The target is a bacterial DUF433 domain-containing protein.

Target sequence: MEKISNKEDFIEYYKQVVTIDPETMSGTPVFPNSRVPIQALFDYLETESALKEFREDFPGVSKEKILEVLNLSSYLIHHAEELLNENPS

Starting nanobody (VHH), numbered sequentially like the target: QVQLVESGGGVVQAGGSLRLSCAASGSISGFYRMAWYRQAPGNVRRLVAAIRNPGGGTNYEDSVRGRFTISRDNAENTVSLQMNSLKPEDTAIYYCNVPGWDPRNGDYYSSWGQGTQVTVSS

The two are predicted to dock like this:
């Protein structure tokens, strides 16, 4: 995962990984060029056969896009304290 | 937006059984998954059981496997959790969850019920 040095660079990276459009699915975060919610991946990850079952059920989402979401999630977890302290409410 | 109402919780002695029911305000046949979660005081909400759509495959938390059974009734728009051989550590608020994505109506909305308390006394 490439190092992200400021807020603008993070926003640009985030938009490549996740699509949010208020006119589509009530603004639900989805995989790009799809109607598959990001939440669906995390729902499946709660189980042992997650990747196999997710790819069976949502074959239009490539493994690369799945990994991009996982990388973004790891970044957010590692920087959560900084984000919460800067903007605590 | 689908509304969910849980029922069937209560107080039961260890070794007893309860059946939780989750009534949905609309069709549940289009959602990719229905699930039960539980939350004990001071803990995060955790998955207990899930049932996939359309294949009907089920997933269970290890501590409940063999004791709990998730099922769905698409005609009645309900998801149920049969809980047998209950233990004090099963004490929690149980929540029904339907992810908000339904391909038939094109809208995403993640729905949770308000929860039903299950208390297992030893």

None of these binders has been made or tested, and all structures and binding effects are predictions.

## Variant 1

P99V/W101F/D107M, all in the binder's CDR3, reduces predicted binding. The replacements remove a rigid proline, shrink an aromatic ring and drop a negative charge. Neither this variant nor the starting design has a reliable placement on the target, so contacts cannot explain the difference. The starting design remains the template, the best design so far.

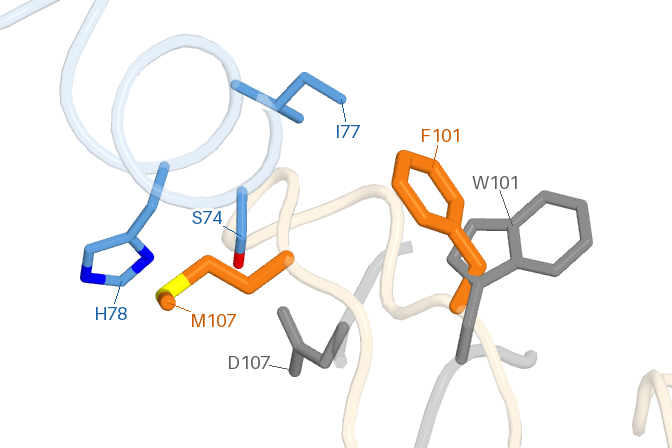
W101F and D107M near target S74, I77 and H78, with the old binder overlaid on the new pose (old side chains gray, new ones orange, target residues blue). In every panel, a dashed line is a polar contact in that particular model; the description keeps to bonds found in a majority of the models.

## Variant 2

With R52F/N59H in CDR2 and G106E in CDR3, predicted affinity is lower. The binder loses a positive charge and gains a negative one, and its position stays uncertain.

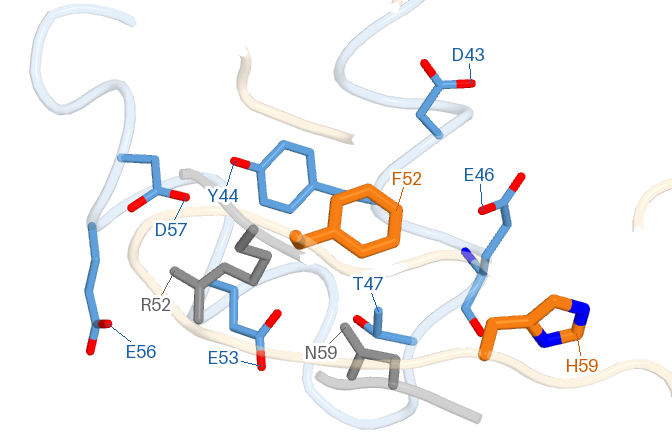
R52F and N59H with target D43, Y44, E46, T47, E53, E56 and D57.

## Variant 3

Y32F/R33Y in CDR1, together with R52T, is expected to give a weaker binder. Two arginines give way to neutral residues, but without a dependable pose the loss cannot be traced to either.

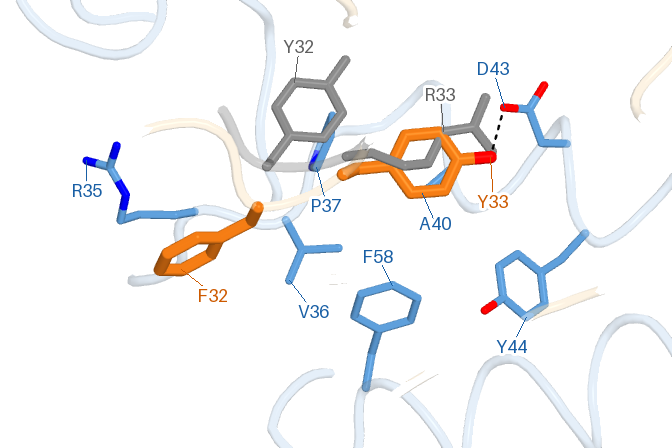
Y32F and R33Y overlaid in the new pose, near target R35, P37, D43, Y44 and F58.

## Variant 4

Y32V/G106A/Y108S lowers predicted affinity. It trades tyrosines in CDR1 and CDR3 for smaller side chains and restricts a flexible glycine position. No clear interface emerges.

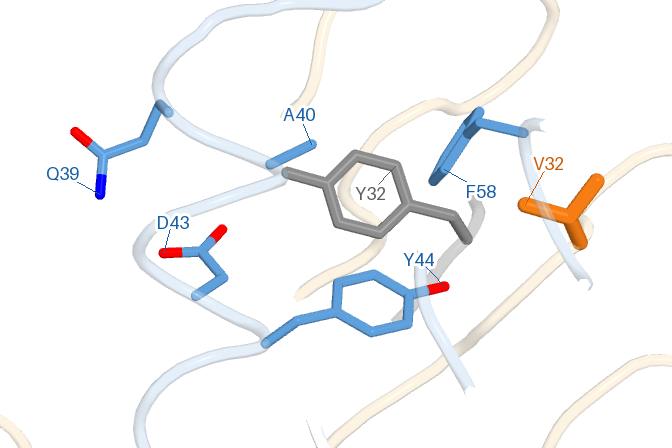
Y32V with target Q39, A40, D43, Y44 and F58.

## Variant 5

For Y32K/D107E/Y108I, predicted binding is reduced. The same tyrosines become charged and aliphatic, respectively, while binder position 107 stays acidic. The docking remains unresolved.

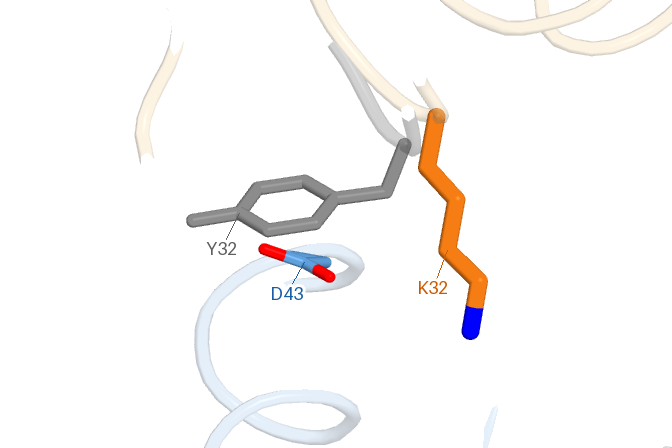
Y32K overlaid in the new pose, near target D43.

## Variant 6

R52G/G106A/D107N makes predicted affinity fall. It strips a side chain from CDR2 and neutralizes an acid in CDR3, without settling the binder on a site.

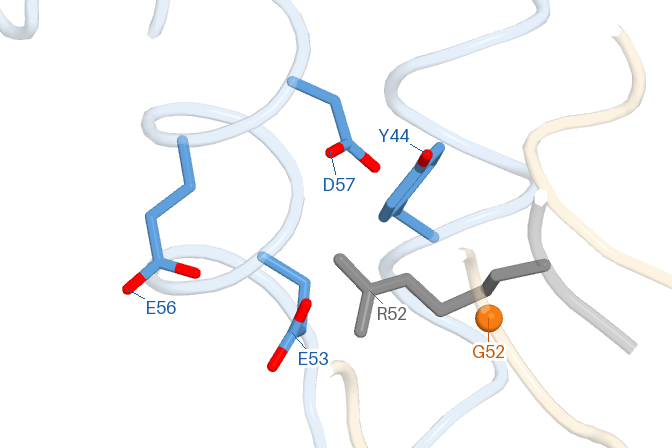
R52G with target Y44, E53, E56 and D57.

## Variant 7

The R33L/G106S/Y108K variant is expected to be a weaker binder. A positive charge effectively moves from CDR1 to CDR3, and there are no trustworthy contacts to interpret.

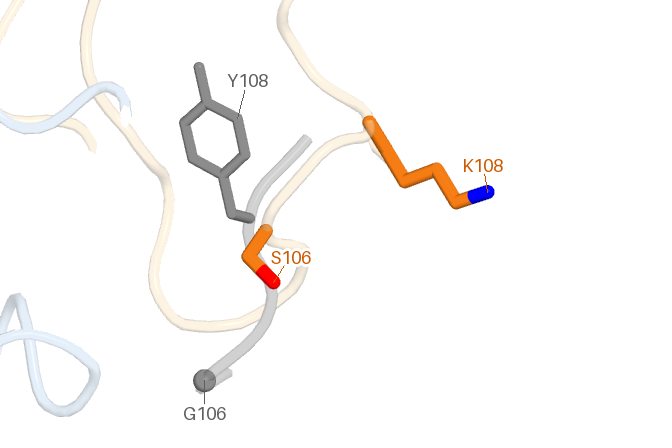
Y108K and G106S overlaid in the new pose, with no target residue close enough to draw.

## Variant 8

With N59Y/P99E/W101Y, predicted affinity falls. CDR2 gains an aromatic ring, while CDR3 gains an acid and a smaller ring. The pose is still doubtful.

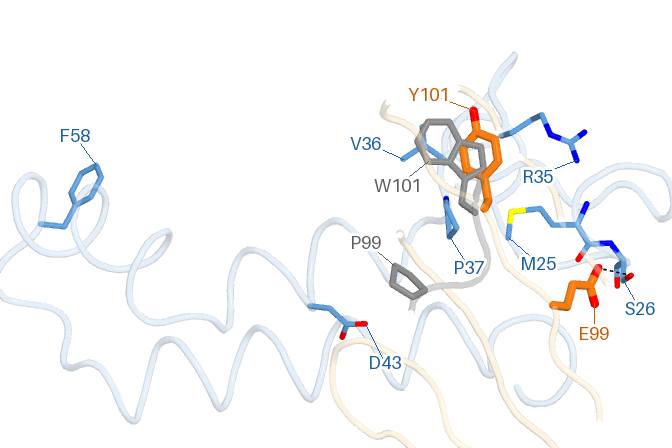
W101Y and P99E near target M25, R35, P37, D43 and F58.

## Variant 9

R52H/D107G/Y108L reduces predicted binding, and the binder is again poorly placed. Every variant so far that replaces binder R52 has lost ground, although always with other replacements alongside.

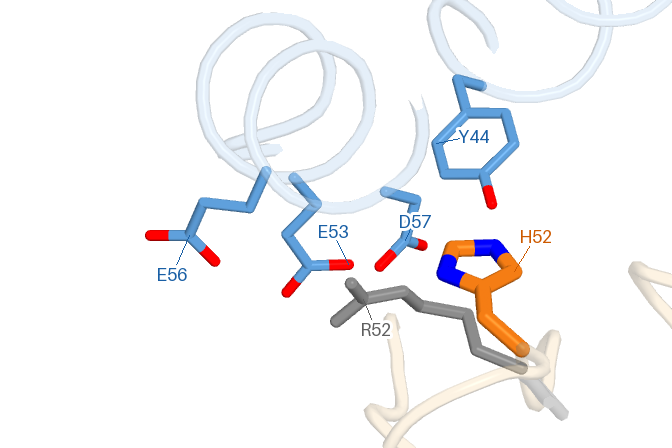
R52H with target Y44, E53, E56 and D57.

## Variant 10

With W101L/G106N/D107Y in CDR3, predicted binding is improved, and a credible pose appears. Binder L101 packs against target M25 and P37, N106 hydrogen-bonds to target R35, and Y107 rests on target S26.

These target residues lie in loops that offer both nonpolar surface and polar partners, which plausibly suits leucine, asparagine and tyrosine together. No single replacement can take the credit. All three enter the template.

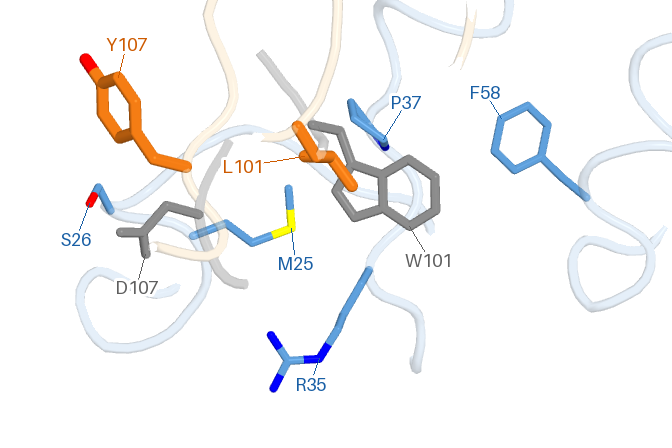
W101L and D107Y with target M25, S26, R35, P37 and F58.

## Variant 11

R33K/N59A/L101F, spread over the three CDRs, gives much lower predicted affinity, and the defined pose is lost. In the template, binder R33 packs on target D43, hydrogen-bonds to its backbone and forms a salt bridge with target E46. Binder N59 lies against target T47 and hydrogen-bonds to target E53.

Lysine keeps the charge but lacks arginine's broad, flat hydrogen-bonding group, and alanine cannot stand in for an amide. Phenylalanine also puts more bulk where L101 meets target M25 and P37. Any of these could contribute, and the template is kept.

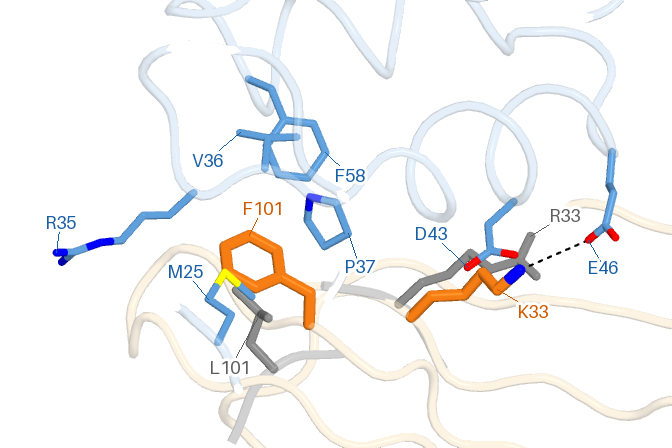
L101F and R33K near target M25, P37, D43 and E46.

## Variant 12

Y32V/G57S/P99W raises predicted affinity sharply, and the pose shifts. In the template, binder Y32 covers target A40, D43, Y44 and F58 and hydrogen-bonds to D43, which binder P99 only grazes. Now W99 spreads across target P37, Q39, A40 and D43 and supplies the hydrogen bond to D43. The smaller V32 packs on target D57 and F58. Binder S57 brushes target E53, where glycine had no lasting contact.

A likely reading is that valine makes room for tryptophan, whose ring can cover the helix surface while donating a hydrogen bond to the acid. Y32V gives no gain in the setting of variant 4, so its value may depend on its neighbors.

Elsewhere, binder R33 gives up its D43 packing and E46 salt bridge to lie against target Y44. Binder L101 leaves target M25, while Y107 picks up target M25 and V30. This variant becomes the template.

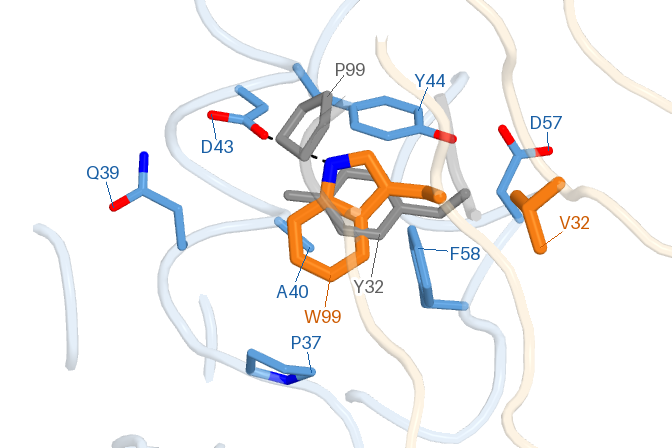
Y32V and P99W with target P37, Q39, A40, D43, Y44, D57 and F58.

## Variant 13

P54S/L101F/Y109Q leaves predicted binding essentially unchanged. None of the three outgoing residues has a steady target contact. Binder S54 now skims target E56 and D57, F101 just reaches target R35, and Q109 packs on target M25. Binder Y108 also gains packing against R35.

The added contacts bring no net benefit, so the template stays. Phenylalanine at 101 appears tolerable in this pose, which does not settle its role in variant 11.

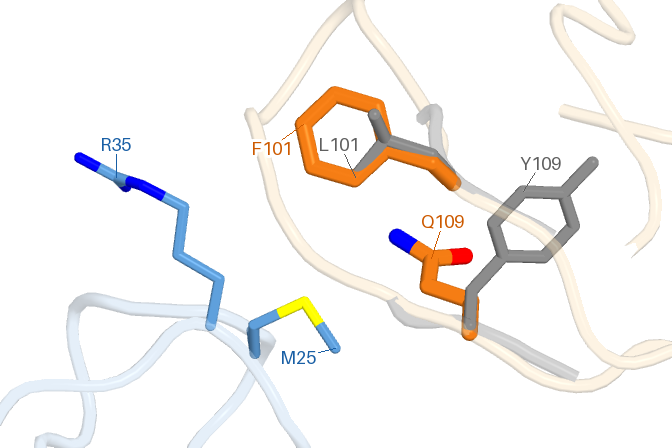
Y109Q and L101F with target M25 and R35.

## Variant 14

With P54S/G100Y/Y109Q, predicted affinity is higher. Binder S54 again lightly meets target E56 and D57, and Q109 again packs on target M25. Y100, like the glycine before it, makes no persistent target contact.

This variant differs from the previous one only in having Y100 and keeping L101, so the contacts do not explain the gain. Tyrosine may steady CDR3, or F101 may have offset a benefit from the shared replacements. All three are carried into the template.

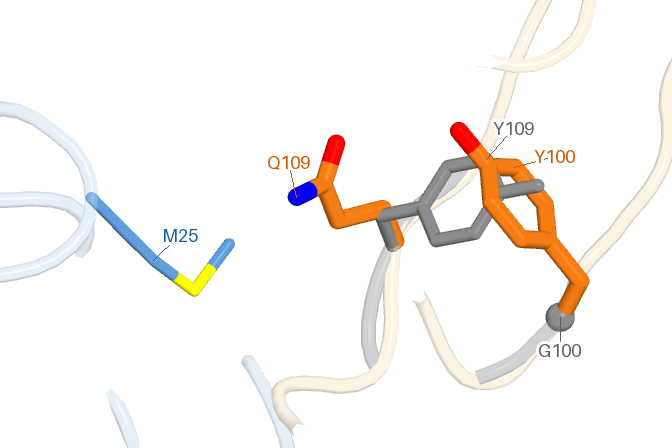
Y109Q and G100Y with target M25.

## Variant 15

R52K/S57A/N59V, all in CDR2, is expected to make a weaker binder. In the template, binder R52 packs on target E53 and forms salt bridges with E53, E56 and D57, acids in a helical stretch. K52 keeps the E56 and D57 bridges and packs on D57, but loses E53. Binder V59 packs on target T47 and E53 without asparagine's hydrogen bond, and A57 loses serine's light touch on E53.

All three replacements thus withdraw polar groups from target E53, a plausible cause of the decline. The hydrogen bond to the target D43 backbone also passes from binder R33 to framework Y37. The template is retained.

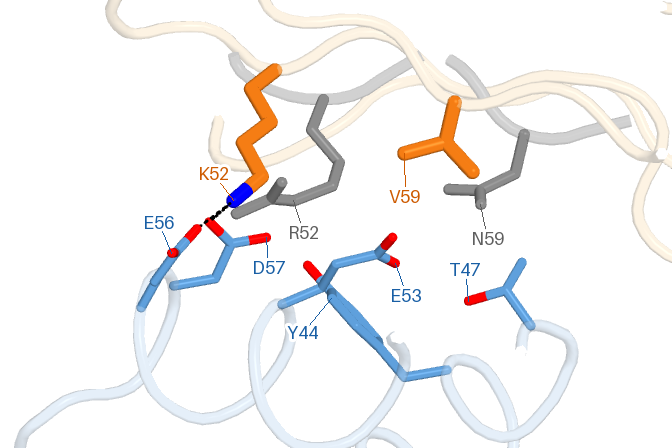
R52K and N59V with target Y44, T47, E53, E56 and D57.

## Variant 16

For V32N/S54L/Y108E, predicted affinity falls steeply. Binder V32 packs on target D57 and F58, whereas N32 makes only glancing contact with these and Y44. L54 stays as marginal to target E56 and D57 as serine was. Binder E108 preserves tyrosine's backbone-to-backbone hydrogen bond with target R35 and its packing on target V36 and F58.

Similar contacts can hide different chemistry. A polar amide and a charged carboxylate now border target F58, and shielding them from water is probably costly, though neither is tried alone. In the framework, binder L47 loses its backbone hydrogen bond to target E46 while Y37 gains a hydrogen bond to that residue. These replacements are dropped.

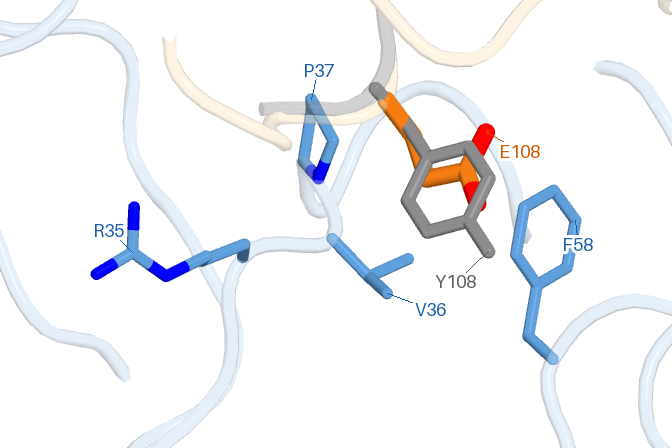
Y108E with target R35, V36, P37 and F58.

## The resulting design

Variant 14 is the best overall, with a confidently modelled interface and much higher predicted affinity than the start. It carries Y32V/P54S/G57S/P99W/G100Y/W101L/G106N/D107Y/Y109Q.

Final sequence: QVQLVESGGGVVQAGGSLRLSCAASGSISGFVRMAWYRQAPGNVRRLVAAIRNSGGSTNYEDSVRGRFTISRDNAENTVSLQMNSLKPEDTAIYYCNVWYLDPRNNYYQSSWGQGTQVTVSS

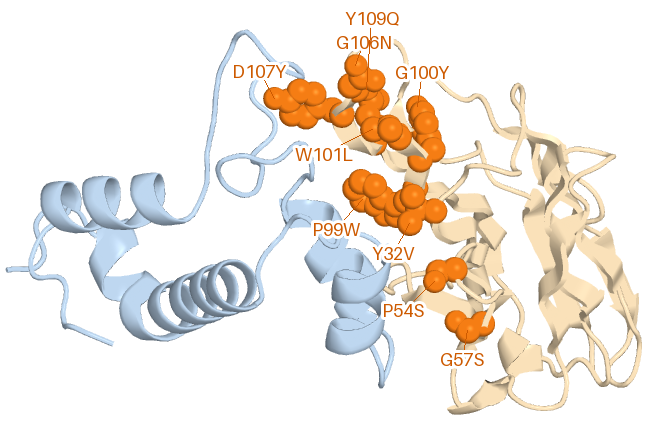
The final complex, with the target pale blue, the binder pale orange and side chains that differ from the start as orange spheres.

## What the predictions favor

The predictions favor nonpolar cover for the target's hydrophobic patches. Binder W99 lies over target P37, Q39, A40 and D43, paired with a compact V32 against target D57 and F58. Aromatic Y107 covers target T24, M25, V30 and R35, Y108 meets target V36 and F58, and Q109 adds packing on M25. Backbone hydrogen bonds from binder N105 and Y108 hold target R35.

The target's acidic side appears to want arginines and hydrogen-bond donors. Binder R52 spans target E53, E56 and D57, with N59 also bonding to E53. Binder R33 packs on target Y44 and bonds to the D43 backbone, and framework L47 holds target E46. Binder D62 sits near the like-charged target E48, a possible liability that remains unexplored.

Since every replacement comes in a group, these preferences are inferences. They argue against polar or charged side chains at binder positions 32 and 108, lysine in place of R33 or R52, and removing the hydrogen-bond donors around target E53.